Side-chain replacements in a nanobody against a PqqD family protein

The target is a PqqD family protein from an unclassified member of the Bacillota, possibly a single domain of it: MMQQLTLEMVIRRKKEISAADLGMEVAMLNEENGMYYALGEVGTRIWQLIENEVSIKTIVEQLLLEYEVEKDECEKDVFAFMDKMVASKLVYISNCI

The starting binder is a nanobody of 117 residues: QVQLVESGGGLVQSGDSLRLSCTASGRTSEIIELGWYRQAPGKRRELVADIFLDELTEYADSVKGRFTISRDNTKDTVYLQMNSLKPEDTAVYYCNAVLGGTYAEYWGKGTQVTVSS

Folding the sequences together gives this model.
């Protein structure tokens, strides 16, 4: 999906995704597309942050507090990661207005 | 431009292992995703595995548990470790890269993997 994400958009996990917490990693199965996924350390942290719905802005702010990364780089990477997560049908955008 | 060069293909017997390598050059700092696709004769090209920003890996069901994708960030190289190979894995394997921002895609020329029974 070629939707442009903004900091104000809210991200929500898809309930239908089978996820297994393996400590420092999360493994996921999306039966809709028949693909298996694994998250690395930072991706796992983002998955944890979206346990409840959360804005992209909040994700970025929390990562900036937890990791040594420049703001512009963090935002760019979070947007790219969220685009991939939406395209993989692991999360979706929820408008809270 | 991004150039992708695959290596490591060959002829092996069922049950053997192979490791494919793909080295990227040009604009490598812009690459957000590296992956492997394959195409058998008469079939569509299909995703085998990819790795996104070292934070999300993706595997087709047919290879999960047998193939492992990994990336060496210091060499701009992505690997596909293929274990327990089956004749059904016979295909040309292509390296694919996606750039951030524009999402432009680049493809290697492919490397042949042939698995005999």
């Amino acid at each position: 999906m070629m939707q442009q994400l903004t900091l104000e958009m809210v991200i929500r996990r898809k309930k239908e995704i089978s996820a297994a917490d393996l400590g420092m990693e999360v493994a996921m199965l999306n039966e809709e597309n028949g693909m298996y996924y694994a998250l690395g350390e930072v991706g796992t942290r983002i998955w944890q942050l979206i346990e409840n719905e959360v804005s992209i802005k909040t994700i970025v702010e929390q990562l900036l507090l937890e990791y040594e990364v420049e703001k512009d780089e963090c935002e760019k990477d979070v947007f790219a990661f969220m685009d991939k997560m939406v395209a993989s049908k692991l999360v979706y955008i929820s408008n809270c207005i | 431009q991004v150039q992708l060069v695959e290596s490591g293909g060959g002829l092996v017997q069922s049950g053997d292992s192979l490791r494919l390598s793909c080295t990227a050059s040009g604009r490598t700092s812009e690459i957000i995703e590296l992956g492997w696709y394959r195409q058998a004769p008469g079939k569509r090209r299909e995703l085998v595995a990819d790795i996104f920003l070292d934070e999300l890996t993706e595997y087709a069901d047919s290879v999960k548990g047998r193939f492992t994708i990994s990336r060496d960030n210091t060499k701009d190289t992505v690997y596909l470790q293929m274990n327990s190979l089956k004749p059904e894995d016979t295909a040309v394997y292509y390296c694919n890269a996606v750039l951030g921002g524009t999402y432009a895609e680049y493809w290697g020329k492919g490397t042949q993997v042939t698995v005999s029974s």

Residues are numbered sequentially along each chain, not by an antibody scheme. The site comprises a target strand, G34 to L39, the loop residue G40, and helices carrying V42, I46, D77, V78, A80, F81, D83, K84 and M85. The binder's CDR2 lies along the strand, with T57 and Y59 making backbone hydrogen bonds to target A38 and Y36. Binder F52 rests against target A80, F81 and K84, while binder E33, D50 and E58 all form salt bridges with that lysine.

Every structure and binding outcome here is a computer prediction rather than a measurement. Each trial alters the working design, the best so far, which begins as the starting binder.

Trial 1. The prediction for D50E + F52Y is greatly impaired binding. In CDR2, D50 pairs with target K84 and F52 packs against target A80, F81 and K84. A longer acid and an added hydroxyl may fit this spot poorly, but the variant has no reliable pose in which to check. The starting binder is kept.

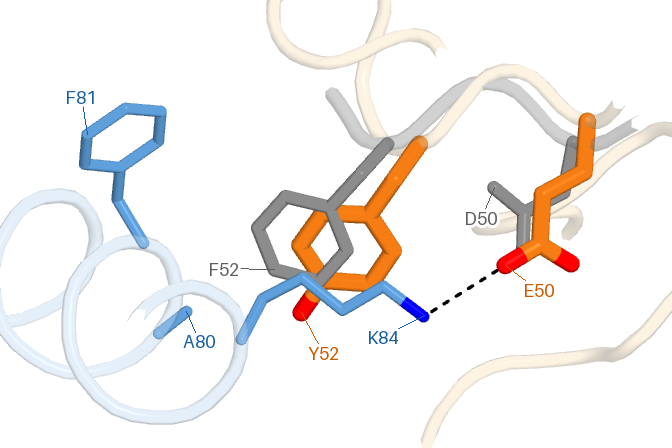
D50E and F52Y near target A80, F81 and K84, with old side chains gray, new ones orange and target residues blue. Dashes in these pictures mark polar contacts in a single prediction; the text follows the consensus of the predictions, so the two can differ.

Trial 2. E33W + Y103R is a predicted regression from the working design. It removes the CDR1 salt bridge to target K84 and the CDR3 tyrosine that hydrogen-bonds to target D83. Either loss could matter, and the new arrangement is too uncertain to interpret. Neither replacement is retained.

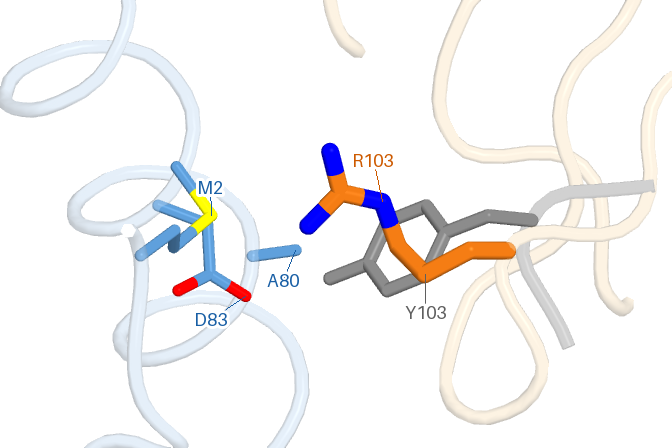
Y103R near target M2, A80 and D83.

Trial 3. What D54Y does to predicted binding is improve it greatly. The CDR2 aspartate only grazes target G40. The tyrosine makes a backbone hydrogen bond there and packs against target V42, I46, D77, V78 and F81. Binder L53 and L56 gain contacts with target D77 and F81 respectively, while binder E55 releases target V42. Burying a ring in this largely hydrophobic pocket between helices probably explains the gain. D54Y enters the working design.

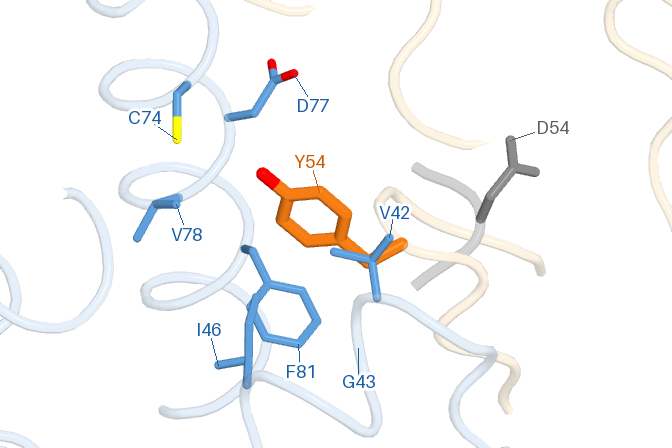
D54Y among target V42, I46, D77, V78 and F81, with the old binder laid onto the new pose.

Trial 4. For L53V + Y59F, the model gives essentially unaltered binding. Valine still touches target D77, and F59 keeps the backbone bond to target Y36, though not the side-chain packing. The bond from binder Y54 to target G40 lapses, and binder Y103 bonds to target D83. These conservative replacements appear tolerated, but are not adopted.

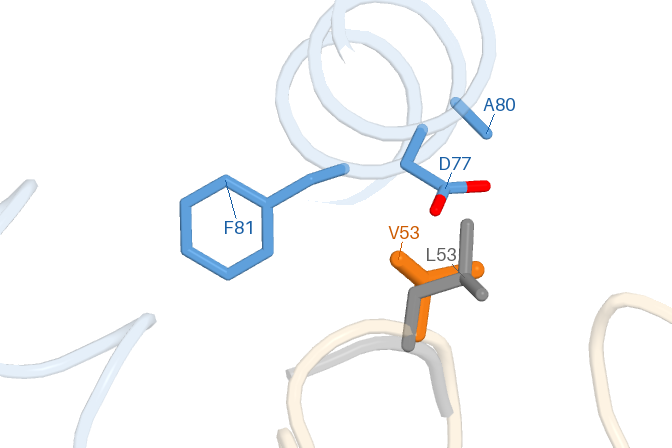
L53V beside target D77, A80 and F81.

Trial 5. L53F + Y54I + Y103F marks a large step back in predicted binding, and no dependable pose emerges. L53 touches target D77 and Y103 has little contact, whereas Y54 fills the pocket. A shorter, branched isoleucine at 54 is therefore the likeliest cause, although it is not tested alone. The working design stands.

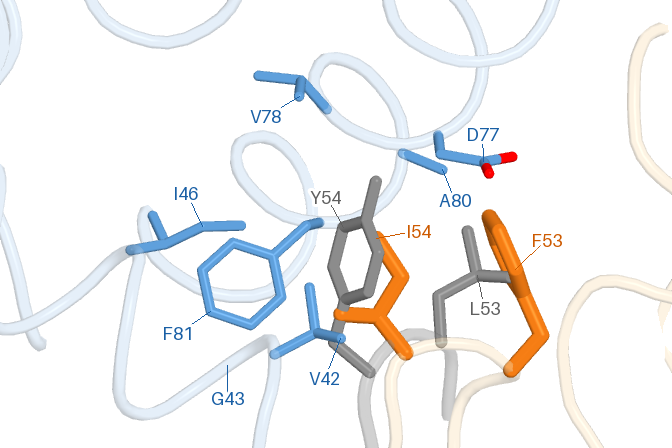
Y54I and L53F near target V42, I46, D77, V78 and F81.

Trial 6. The expected effect of T57W + Y59V is to reduce binding. Both positions keep their backbone bonds to the target strand. Tryptophan trades threonine's extra hydrogen bond to target A38 for packing, and valine loses the packing on target Y36. Binder Y54 also loses contact with target G40 and V42, suggesting that the loop sits less well. The pair is discarded.

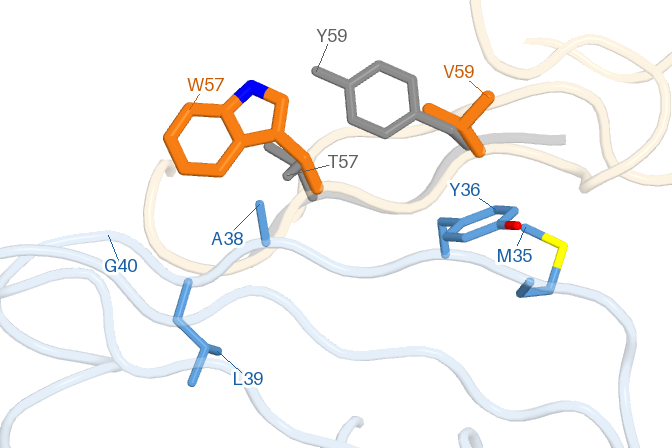
T57W and Y59V along target M35, Y36, A38, L39 and G40.

Trial 7. The model's verdict on E58R is severely impaired binding. The glutamate packs against target M35 and Y37, hydrogen-bonds to Y37 and pairs with target K84. Arginine would bring a long, positive side chain beside that lysine, so repulsion or crowding is plausible, though there is no trustworthy pose to show it. E58 stays.

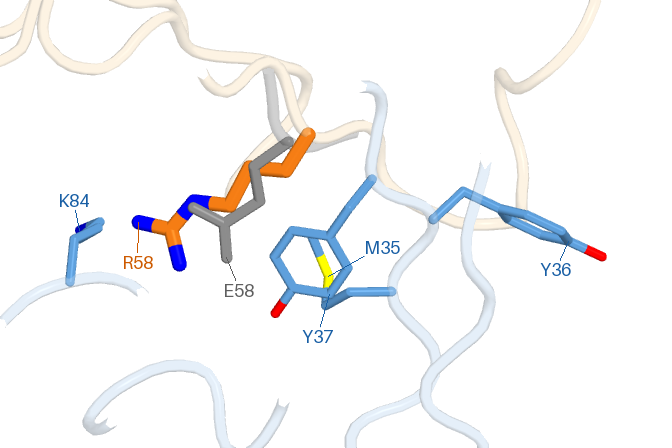
E58R near target M35, Y36, Y37 and K84.

Trial 8. E55T + Y59L falls far behind the working design in predicted binding. E55 merely rests against target G40, whereas threonine bonds to its backbone and packs against target V42, G43 and F81. Binder Y54 meanwhile loses target G40, I46 and D77. L59 keeps only the backbone bond to target Y36. The new contacts at 55 may come at the expense of seating the tyrosine. Both are dropped.

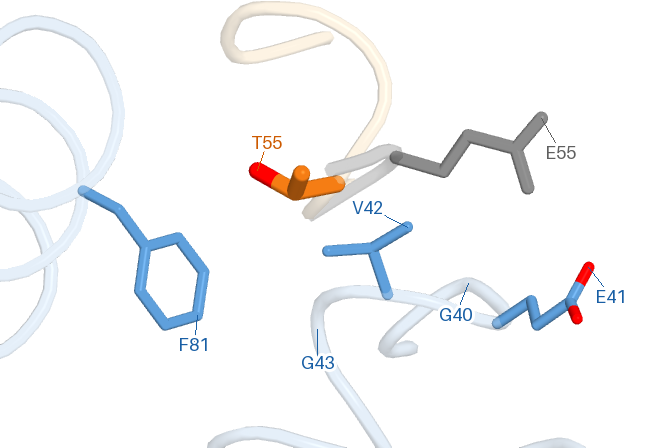
E55T beside target G40, E41, V42, G43 and F81.

Trial 9. D50Y + L53P + Y59A sharply reduces modelled binding. Y50 gives up the salt bridge to target K84 without finding a steady contact, and binder E33 loses its bridge too. P53 touches target D77 and A80, while A59 retains just its backbone bond to target Y36. Uncompensated losses around the lysine, or a loop constrained by proline, could be responsible. None is kept.

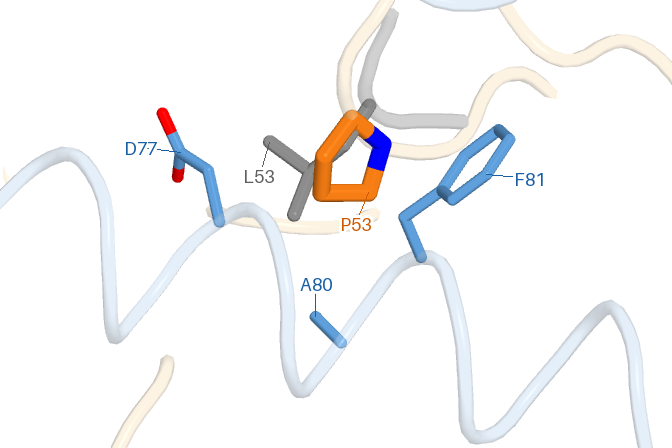
L53P beside target D77, A80 and F81.

Trial 10. The prediction for L53Y + Y54A + L56I is much weaker binding. Alanine makes none of the tyrosine's pocket contacts, and Y53 only brushes target D77 and A80. I56 retains leucine's contacts with target L39, F81, K84 and M85 but loses Y37. The vacated pocket is probably the main cost. The working design is unchanged.

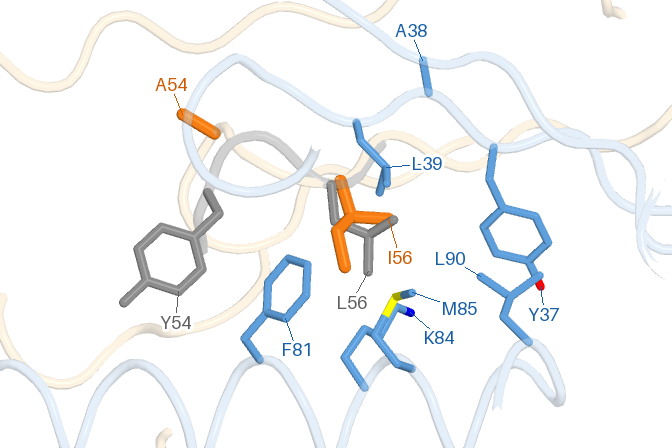
L56I and Y54A, with target Y37, L39, F81, K84 and M85.

Trial 11. Y54T + L56V is a large predicted regression. Threonine finds no lasting contact in the pocket, and valine reaches only target L39 and F81, losing Y37, K84 and M85. Both side chains seem too short for the hydrophobic surfaces that their predecessors cover. Y54 and L56 stay.

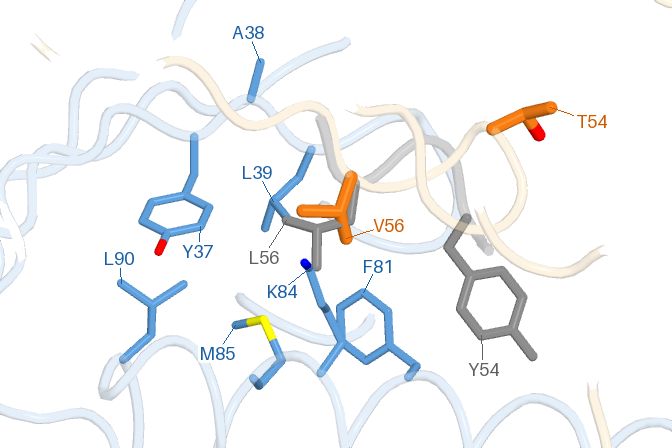
L56V and Y54T, with target Y37, L39, F81, K84 and M85.

Trial 12. What L53T + Y54W + E58D does to computed binding is lower it steeply, leaving no credible pose. Tryptophan may be too broad for the tyrosine's pocket, threonine changes the contact with target D77, and aspartate shortens the reach toward target Y37 and K84. These effects cannot be separated, and all three replacements are set aside.

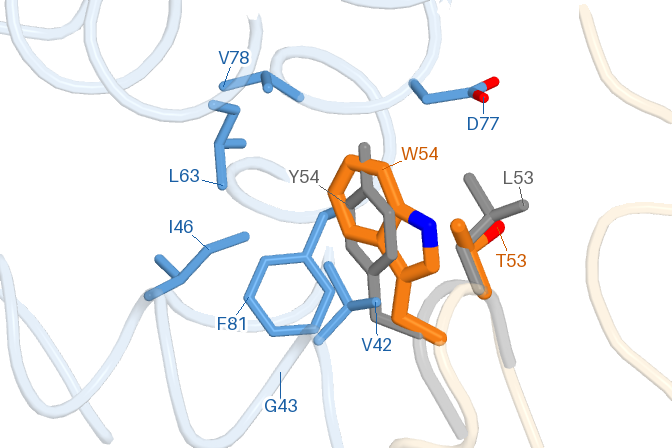
Y54W and L53T near target V42, I46, L63, D77, V78 and F81.

Trial 13. For T57L + E58A, the model gives improved binding. Leucine keeps the backbone bond to target A38 and swaps threonine's side-chain bond for packing. Alanine still touches target Y37, but gives up the hydrogen bond to it and the salt bridge to target K84. In the framework, binder L47 meets target M35 and binder D61 gains a backbone bond to target G34. Closer pairing along the strand may outweigh the lost polar contacts. Both replacements join the working design.

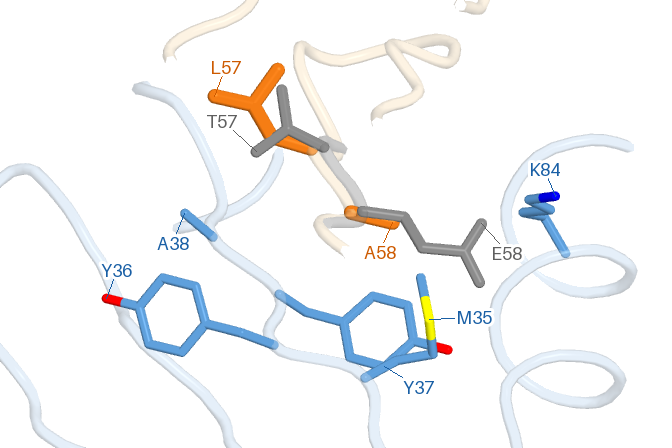
E58A and T57L beside target M35, Y36, Y37, A38 and K84.

Trial 14. D50F + F52G + A104P is a predicted improvement on the working design. F50 exchanges the salt bridge for packing against target Y37 and K84. Glycine surrenders the contacts of F52, but binder L53 now reaches target A80 and F81, and binder E33 packs against target K84. Position 104 in CDR3 has no steady contact before or after. Removing one ring may make room for the other, though no single replacement can be credited. All three are carried forward.

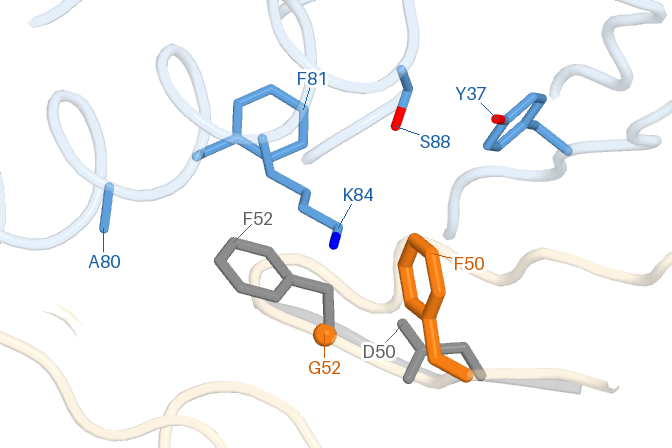
D50F and F52G near target Y37, A80, F81, K84 and S88.

Trial 15. L56P + L57G + A58P is expected to cut binding drastically. The binder takes a different pose: position 56 loses its hydrophobic contacts, 57 loses its backbone bond to target A38, and 58 moves from target Y37 to A87 and S88. Proline lacks a backbone NH and glycine is very flexible, so the strand pairing probably cannot hold. The working design is retained.

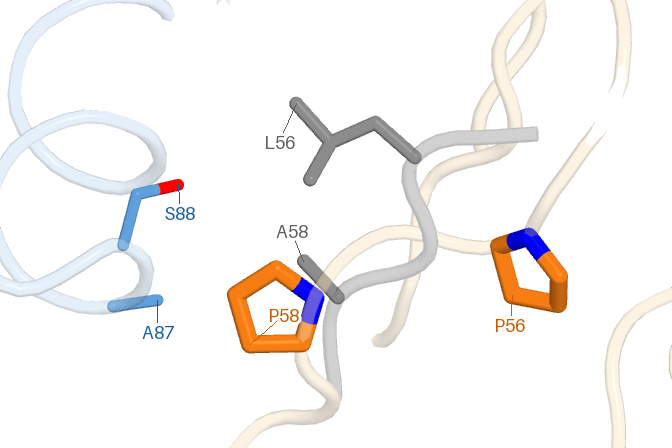
L56P and A58P with target A87 and S88, the old binder laid onto the new pose.

Trial 16. The model reports about the same binding for F50W + Y59M. Tryptophan covers target Y37 and K84 as phenylalanine does, and methionine preserves the backbone bond to target Y36. Binder E33 and L56 lose packing on target K84 and Y37 respectively. The larger ring seems to fit without adding anything, and the pair is not adopted.

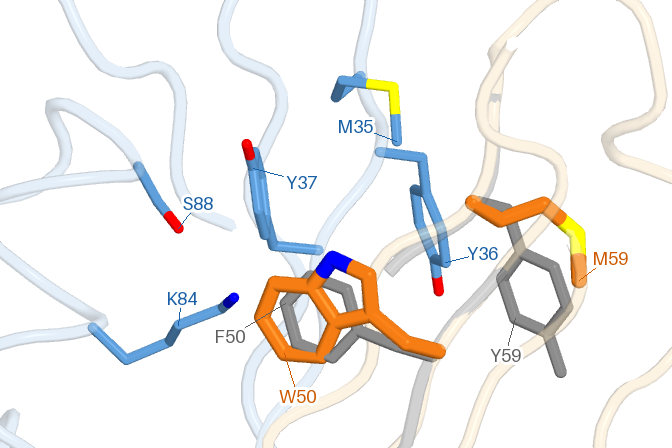
F50W and Y59M beside target M35, Y36, Y37, K84 and S88.

Trial 17. Y54D + L57T + A58E is a major predicted setback, with no reliable pose. Restoring these three starting residues takes the ring out of the pocket and reverses the gainful pair along the target strand. Evidently the replacements at 50, 52 and 104 do not make up for that. The working design stays.

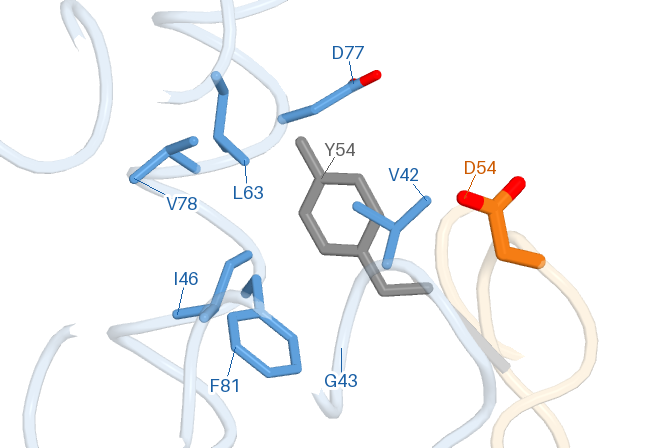
Y54D near target V42, I46, D77, V78 and F81, with the variant laid onto the earlier design's pose.

Trial 18. The effect of Y54K on predicted binding is a steep fall, and the pose becomes uncertain. This single replacement isolates the tyrosine's importance. Lysine could in principle pair with target D77, but a flexible, charged chain is probably a poor substitute for a ring among target V42, I46, V78 and F81. Y54 is kept.

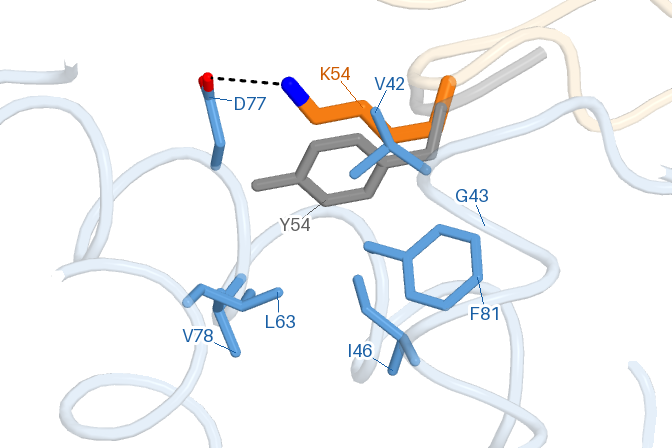
Y54K near target V42, I46, L63, D77, V78 and F81.

The best design is that of trial 14, carrying D50F + F52G + D54Y + T57L + E58A + A104P. It has a confidently modelled interface and is predicted to bind far better than the starting binder: QVQLVESGGGLVQSGDSLRLSCTASGRTSEIIELGWYRQAPGKRRELVAFIGLYELLAYADSVKGRFTISRDNTKDTVYLQMNSLKPEDTAVYYCNAVLGGTYPEYWGKGTQVTVSS

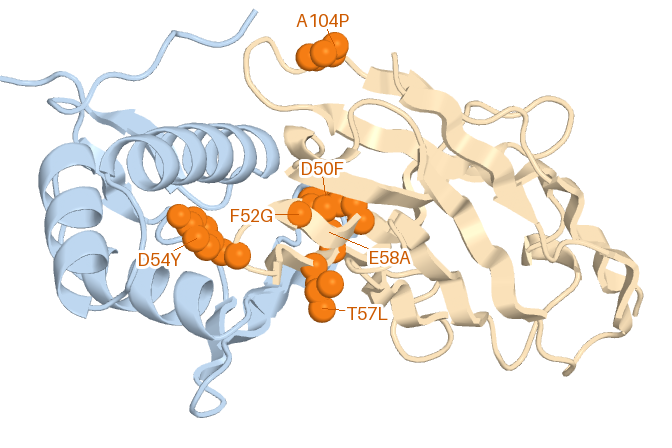
The final complex, with the target pale blue, the binder pale orange and side chains that differ from the start shown as orange spheres.

Above all, the predictions favor tyrosine at binder position 54, in the pocket formed by target V42, I46, D77, V78 and F81. Every variant without it fares far worse than its parent, once it is in place. They also favor leucine at 56, spanning target Y37, L39, F81, K84 and M85, and an extended backbone through binder 57, 59 and 61, bonded to target A38, Y36 and G34. Leucine at 57 with alanine at 58 suits this strand, and 59 tolerates phenylalanine or methionine.

Around target K84, the predictions favor an aromatic ring at binder 50, together with glycine at 52, while binder E33 retains one salt bridge. Binder L53 and Y103 cover the nearby helix surface from target D77 to D83. The changes to avoid, on the same computed evidence, are small or charged residues at 54, arginine at 58, shortening of 56, and proline and glycine across 56 to 58, bearing in mind that several were tried only in combination.